A helical minibinder against an Actinomycetota peptidase

A tyrosine sits in the middle of the binding site on this peptidase from Actinomycetota, on a helix whose leucine and isoleucine extend a hydrophobic patch beside it. The binder was a 94-residue helical miniprotein. All structures and outcomes here are model predictions, and none was checked by experiment.

Target: MIAITGAGEYLDTIRPYDKVLLDKLDQEPYVLSFPTAAGLESEERIQYWLNLADEHFDKLGVQHKSIKALNVTDYDKPETIAEIEKANFIYFSGGNPNHLYETLSNSLALEKILAIHNNGGILAGCSAGAMIMGEKMNKGKGFGFFKNSMVLPHWNEVLYKAILTSSKQIHKSKYKILGLEMNTYLVLNGDKLEIIGDQQVHIMHKKDEQSFKNGDILELSVLDF

Starting binder: MKERLRQQLQFILWMFGGEDDFEAKLRKALRAAVRQFREAAGELEPDEEENERLTDRGAALVFEQFRRYAGKSESLQNEKAAEAVADALEERFR

This is the structural model for those sequences.
């Protein structure tokens, strides 16, 4: 499964929905959290993500580890790859989505990370971690799990909403826009999309907009042109 | 509040920071945010012209914090710019 959300990673408000995701695993959870998207930021910001992830998954009562992997060299370490091989749930937190995508794409660990998804585990991402799961970003490409799409996080947050309403370039995109609100997952499982959270997910293309809420189930073919 | 604003600002800087009209877009976004925060804080006046004036003043003060770090797209400079703007908004509307 691939689970993406707009904002709120590791906070009290998203924790019930992370529990819903963890309960979908058919094995005991072993969660890895990666602050890679923040890898070009200060040590203080990197430690913020590491600590927040540890507190969050402690409160969920699961086996977990936050891994300070900031670049390709960190991901290529045998000890990092060994941890990835044990995991069935990976979480990518926010930051720079191009840095996250390029780091993973150039790492030996990528195949092992993708194997988690193929073996019935979960790849989860918030903000930048969500954006890399679309086909296109405004700057570069993603992994394309959500075909024909561009993922836009922070949907309806005050600063982003104001800039989005003034930007015509996003509304002219050939890609479907997946607008992700806080605390709300769009979950890809096989040919189904499920909405899990306390806010909304939006699918926009040209002049069309559809909004979806907790418990809605869609065919993956809604992403077809 | 401050952390949510910081993350939004870092995303905005990443997405739009290289565009020719970015400063105009950022000013417009800050005006919208200041107006919304004034409303949430119960600070709106009955006179709409006064609300626009106070909103413009508040947005200009916050935009000054952005300009201290403007001109480069490096991640550490974007981090500092986002922090400075988020601090200014939180201090004004805590």
């Amino acid at each position: 499964m691939i689970a993406i959300t707009g904002a709120g990673e590791y906070l009290d408000t998203i924790r019930p929905y992370d529990k819903v995701l963890l309960d979908k695993l058919d094995q005991e959870p072993y969660v890895l959290s990666f602050p890679t998207a923040a890898g070009l930021e200060s040590e203080e910001r990197i430690q913020y993500w590491l600590n927040l992830a540890d507190e969050h998954f402690d409160k969920l009562g699961v086996q977990h580890k936050s891994i300070k992997a900031l670049n390709v060299t960190d991901y290529d370490k045998p000890e990092t790859i060994a941890e990835i091989e044990k995991a069935n749930f990976i979480y990518f937190s926010g930051g720079n989505p191009n840095h996250l995508y390029e780091t993973l794409s150039n790492s030996l660990a990528l195949e092992k990370i993708l194997a988690i998804h193929n073996n019935g585990g979960i790849l989860a991402g918030c903000s930048a971690g969500a954006m890399i799961m679309g086909e296109k970003m405004n700057k570069g490409k993603g992994f394309g799990f959500f075909k024909n799409s561009m993922v836009l996080p922070h949907w309806n947050e005050v600063l982003y909403k104001a800039i989005l309403t003034s930007s015509k370039q996003i509304h002219k995109s050939k890609y479907k826009i997946l607008g992700l609100e806080m605390n709300t997952y769009l979950v890809l499982n096989g040919d189904k999309l499920e909405i899990i959270g306390d806010q909304q997910v939006h699918i926009m293309h040209k002049k069309d907009e559809q909004s979806f809420k907790n418990g809605d189930i869609l065919e993956l073919s809604v992403l077809d042109f | 509040m401050k952390e949510r604003l910081r993350q939004q600002l870092q995303f905005i800087l990443w997405m739009f920071g290289g565009e020719d009209d970015f400063e105009a877009k950022l000013r417009k976004a800050l005006r919208a945010a200041v107006r919304q925060f004034r409303e949430a804080a119960g600070e709106l006046e009955p006179d709409e012209e006064e609300n626009e004036r106070l909103t413009d003043r508040g947005a200009a003060l916050v935009f000054e914090q952005f300009r201290r770090y403007a001109g480069k797209s490096e991640s550490l400079q974007n981090e500092k710019a986002a922090e400075a703007v988020a601090d200014a908004l939180e201090e004004r509307f805590r």

That tyrosine is the target's Tyr160. The binder laid its first helix against it, its second against target Val158, Leu159 and Ile163, and its fourth against the target's Leu40 to Ser42 loop. Each mutant was made from, and compared with, the best design so far, called the template.

The first mutant combined F11M, I12F and K28Q. Binder Phe11 had rested on target Met131, Pro153, His154 and Tyr160, Ile12 on Leu159, Tyr160 and Ile163, and Lys28 had no steady partner. Predicted affinity was essentially unchanged, so the template stayed. Both new hydrophobic residues lost Tyr160, and Phe12 also lost Leu159, but fresh packing by binder Leu5, Trp14 and Met15 may have compensated.

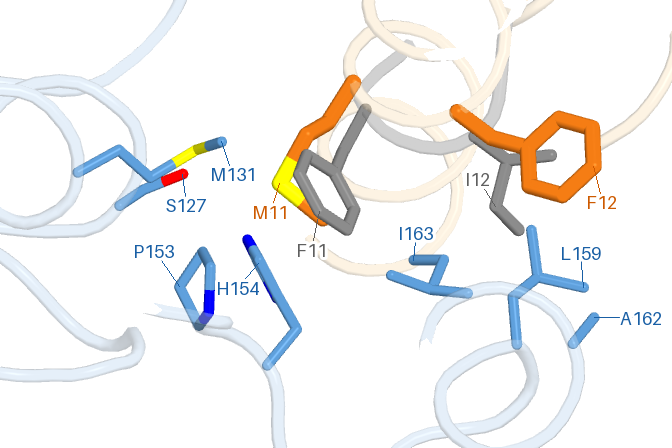
F11M and I12F near target Met131, His154 and Ile163, with old side chains gray, new ones orange and target residues blue. In every panel, a dashed line is a polar contact in that particular model; the text follows the consensus of the predictions, so the two can differ.

Next came R6M and E19Q. Binder Arg6 had lain against target Arg45, charge beside like charge, while Glu19 only grazed Gln169. The mutant ranked level with the template and was set aside. Met6 still touched Arg45, so the repulsion it removed had perhaps cost little.

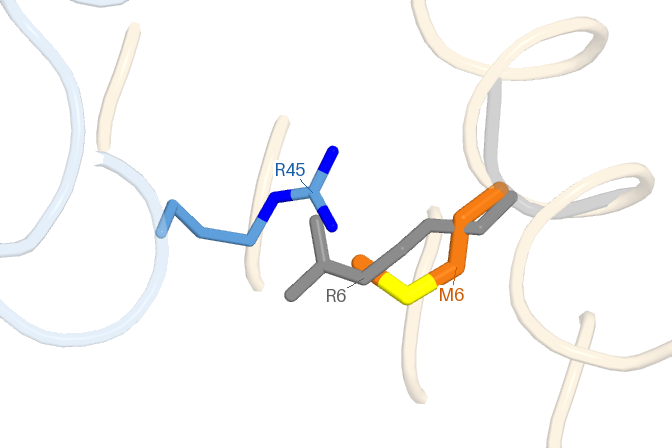
R6M beside target Arg45.

A33D, F37L and L76S were tried together. Binder Ala33 had touched target Val158 and Leu159, Leu76 had covered Glu41 and Ser42, and Phe37 made no lasting contact. The predicted loss was large, and no reliable pose emerged. A carboxylate pressed against hydrophobic side chains is a plausible culprit, although the edits cannot be separated.

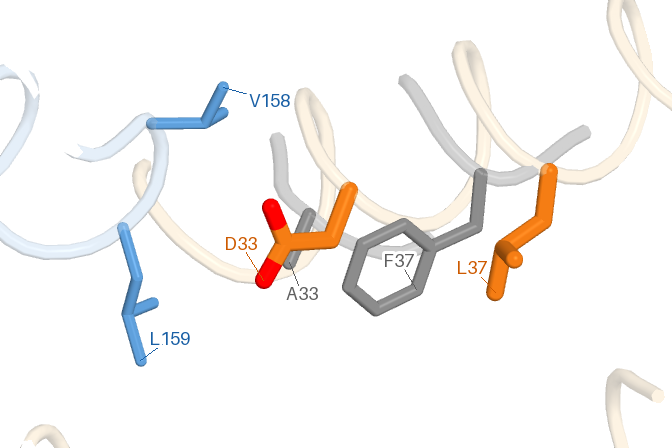
A33D and F37L with target Val158 and Leu159.

E3R reversed the charge of binder Glu3, which had formed a salt bridge with target Arg45 and leaned on Tyr48. It underperformed in silico. Arg3 paired with target Glu9 instead and reached Leu11 and Trp49, while binder Glu83 took up Arg45. The original pairing was apparently worth more than these replacements.

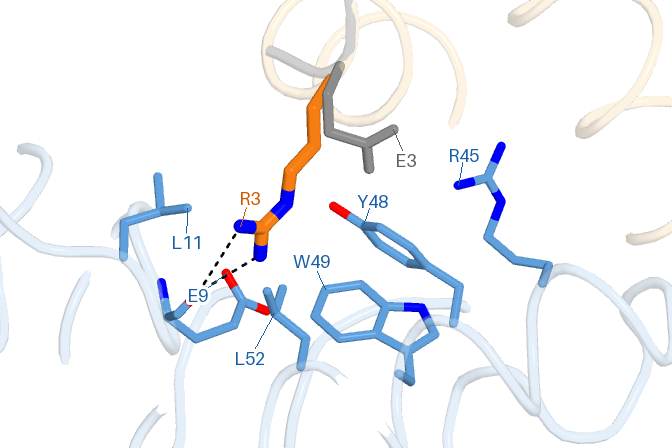
E3R among target Glu9, Arg45, Tyr48 and Trp49.

F16Y added a hydroxyl to a binder ring that had touched target Tyr160, Ile163 and Ser167. Predicted affinity was higher, and this became the template. Tyr16 kept the packing on Tyr160 and Ile163 and hydrogen-bonded to Tyr160, probably a good fit for a spot where hydrophobic surface meets polar groups.

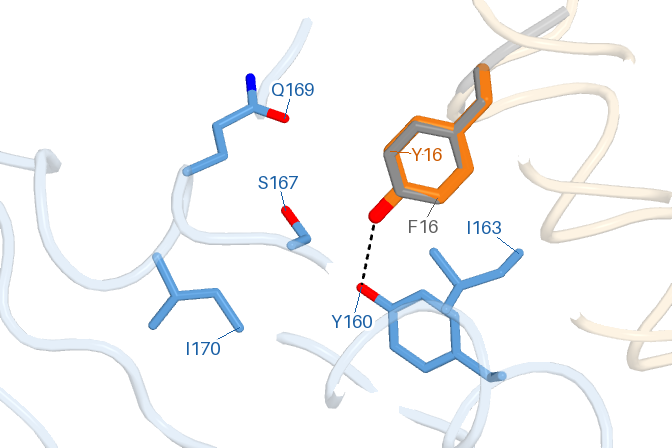
F16Y near target Tyr160, Ile163 and Ser167.

M15Q was paired with G58A. Binder Met15 had held target Asn138 through packing and a backbone hydrogen bond, and Gly58 had no steady target contact. The prediction hardly moved, and neither edit was kept. The Gln15 backbone bonded to target Lys139 instead, and a new bond from binder Ser75 may have helped offset the loss of Tyr16's bond to Tyr160.

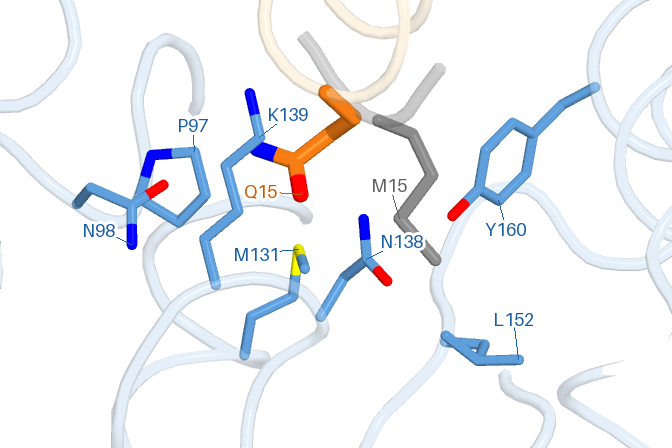
M15Q near target Asn138 and Lys139.

F11Y and F37L followed. Binder Phe11 still sat among target Met131, Pro153, His154 and Tyr160, and Phe37 just brushed Val158. This mutant came out far ahead in the prediction, and both edits were carried forward. Tyr11 kept those partners and hydrogen-bonded to Tyr160, as Tyr16 let go of it. Binder Gly17 and Ser73 gained hydrogen bonds to target Lys139 and Leu40. Leu37 had no steady target contact but might have altered how the helices settled, so neither edit can take the credit alone.

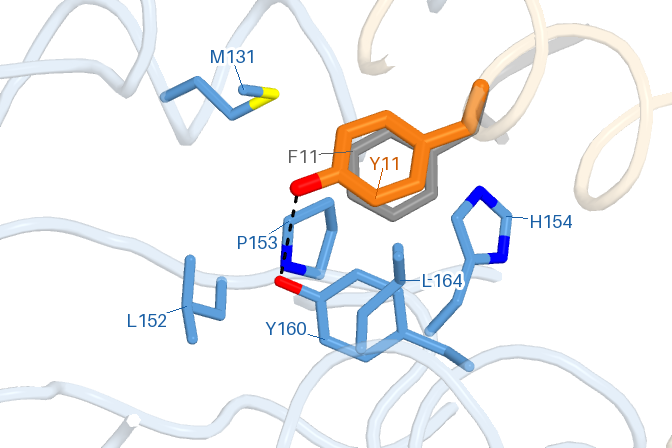
F11Y among target Met131, Pro153, His154 and Tyr160.

Another mutant combined Y11F, K25Y and Q65E. This removed binder Tyr11's hydrogen bond to target Tyr160, while Lys25 and Gln65 had no regular partners. The result was a predicted gain, and all three edits entered the template. Phe11 retained the packing, and Glu65 made no steady contact. Tyr25 lay on target Ile163 and Ser167 and hydrogen-bonded to Gln169 and the backbone of Ser166 and Lys168. That added surface is the likeliest explanation, though it was not isolated, and the hydroxyl at position 11 appeared dispensable.

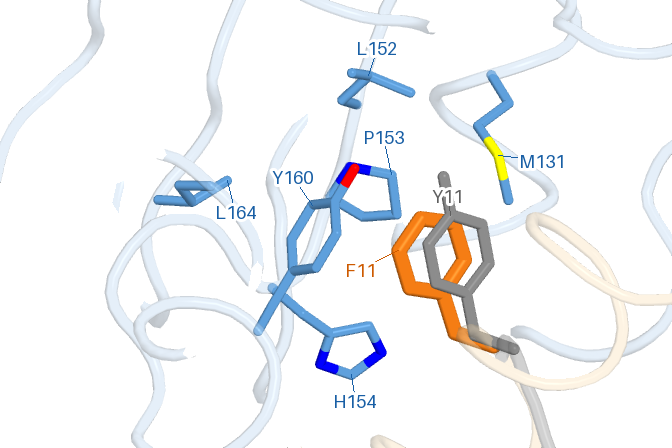
Y11F with target Met131, Pro153, His154 and Tyr160.

L76E put a charge where binder Leu76 had covered target Glu41 and Ser42. The mutant ranked worse. Glu76 touched the same residues, but an acid beside Glu41 was presumably less welcome than leucine. Farther off, binder Arg4 lost a salt bridge with target Glu157.

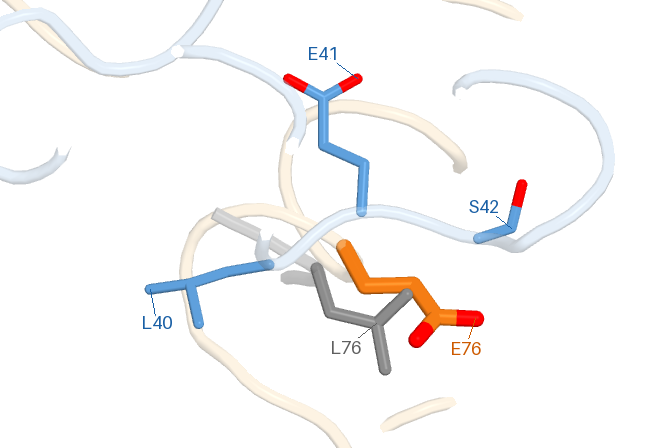
L76E against target Leu40, Glu41 and Ser42.

R6N, A29S and S73A came as a set. Binder Arg6 had touched target Arg45, Ala29 had rested on Leu159, and Ser73 had packed against Leu40 and bonded to its backbone. Predicted affinity was far lower, with no trustworthy placement of the binder. A hydroxyl added against Leu159, or one removed beside Leu40, could have contributed, but the cause remained unresolved.

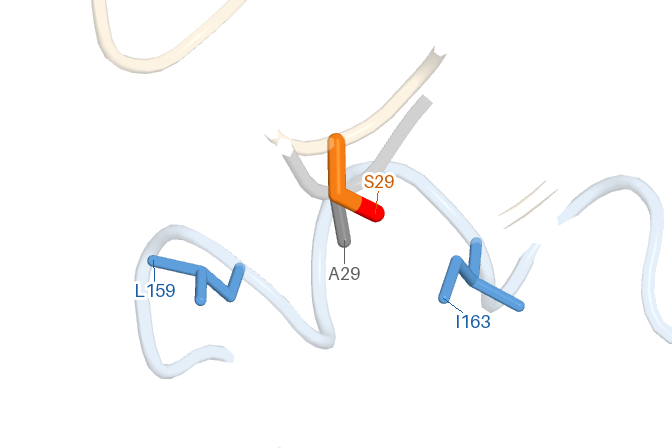
A29S, overlaid on the template's pose, near target Leu159 and Ile163.

Q8F replaced binder Gln8, which had fitted against target His154, Glu157 and Leu159 and hydrogen-bonded to the backbone of Val158 and Leu159. It came out behind in the prediction. Phe8 touched only Leu159, and its ring could not supply the backbone bonds, which probably explains the drop.

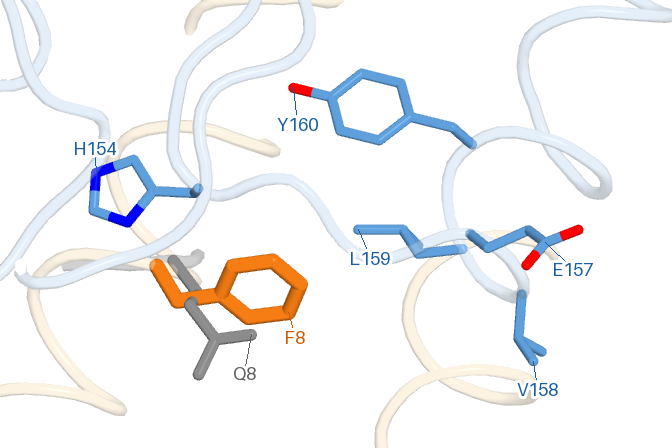
Q8F beside target His154, Glu157, Val158 and Leu159.

E3W was combined with M15L. Binder Glu3 had engaged target Arg45 and Tyr48, and Met15 had reached Asn138, Leu152 and Gln169. The pair brought a predicted loss. Trp3 found no stable partner, while Leu15 kept Asn138 but traded the others for Tyr160. Losing the Glu3 salt bridge would fit the E3R result, though either edit may have mattered.

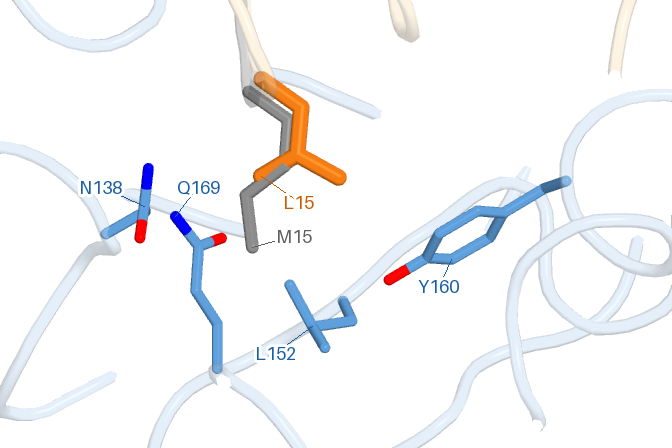
M15L among target Asn138, Leu152, Tyr160 and Gln169.

E3Q, Q8E and E83H shifted charges. Binder Glu3 had paired with target Arg45, Gln8 had bonded to the Val158 and Leu159 backbone, and Glu83 had sat near Glu44. This mutant underperformed the template in silico. Gln3 kept a hydrogen bond to Arg45 without the charge pairing, and Glu8 kept its backbone bonds but brought an acid close to Glu157. Either may have outweighed any relief from His83, which had no steady contact.

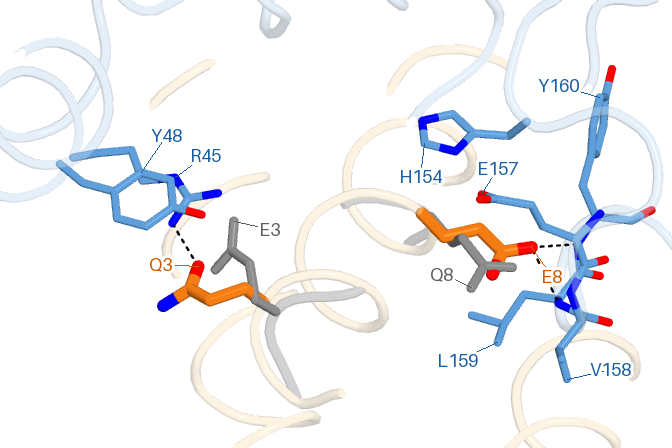
Q8E and E3Q with target Glu157, Leu159, Arg45 and Tyr48.

Q7E, M15Q and S73T were then tested. Binder Gln7 had touched target Trp49, Met15 had contacted Asn138, Leu152 and Gln169, and Ser73 had held Leu40. Predicted affinity stayed about the same, and so did the template. Glu7 gained a salt bridge with Arg45 but approached target Glu9, Gln15 hydrogen-bonded to Gln169, and Thr73 behaved like serine. With some hydrogen bonds lost elsewhere, the trades seem to have cancelled.

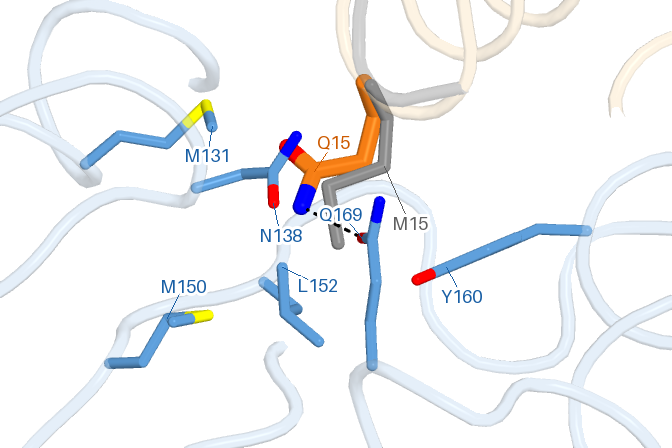
M15Q near target Asn138, Leu152 and Gln169.

Q8W put an indole in place of binder Gln8, with its contacts to target His154 and Glu157 and its bonds to the Val158 and Leu159 backbone. Predicted affinity was lower. Like Phe8, Trp8 touched only Leu159, and binder Leu5 and Ile12 lost their hold on that residue, suggesting that the bulk disturbed neighbouring packing.

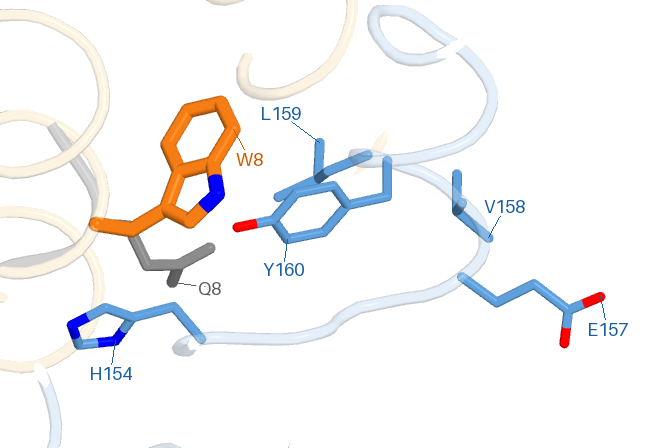
Q8W beside target His154, Glu157, Val158 and Leu159.

The best design overall carried F16Y, K25Y, F37L and Q65E. It ranked far better than the start, with a confidently predicted interface.

Final binder: MKERLRQQLQFILWMYGGEDDFEAYLRKALRAAVRQLREAAGELEPDEEENERLTDRGAALVFEEFRRYAGKSESLQNEKAAEAVADALEERFR

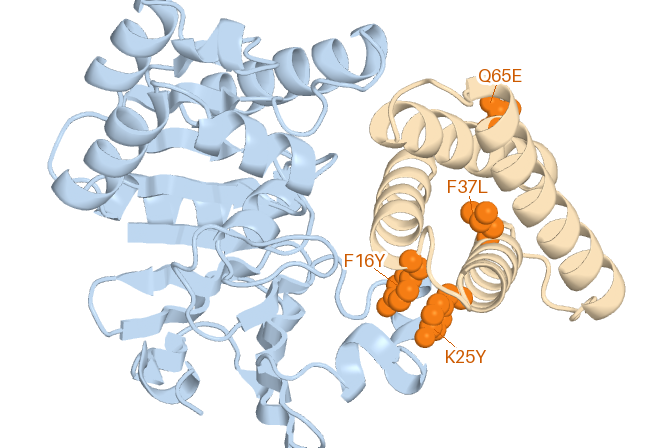
The final complex, with the target pale blue, the binder pale orange and side chains that differ from the start as orange spheres.

For this target, the predictions favor a hydrophobic core, with binder Phe11 and Ile12 around target Tyr160 and Leu159, and Trp14 against Pro97 and Met131. Toward target Ile163 to Gln169, they favor rings that can also hydrogen-bond, as in Tyr16 and probably Tyr25. Position 8 is best served by a neutral amide reaching the Val158 and Leu159 backbone, position 3 by an acid facing Arg45, and position 76 by leucine rather than an acid beside Glu41. Position 15 appears to tolerate methionine or glutamine. The predictions argue against large rings at position 8 and a positive charge at 3. More tentatively, they favor keeping Leu37, a hydroxyl at 73, and small nonpolar residues at 29 and 33 against target Leu159.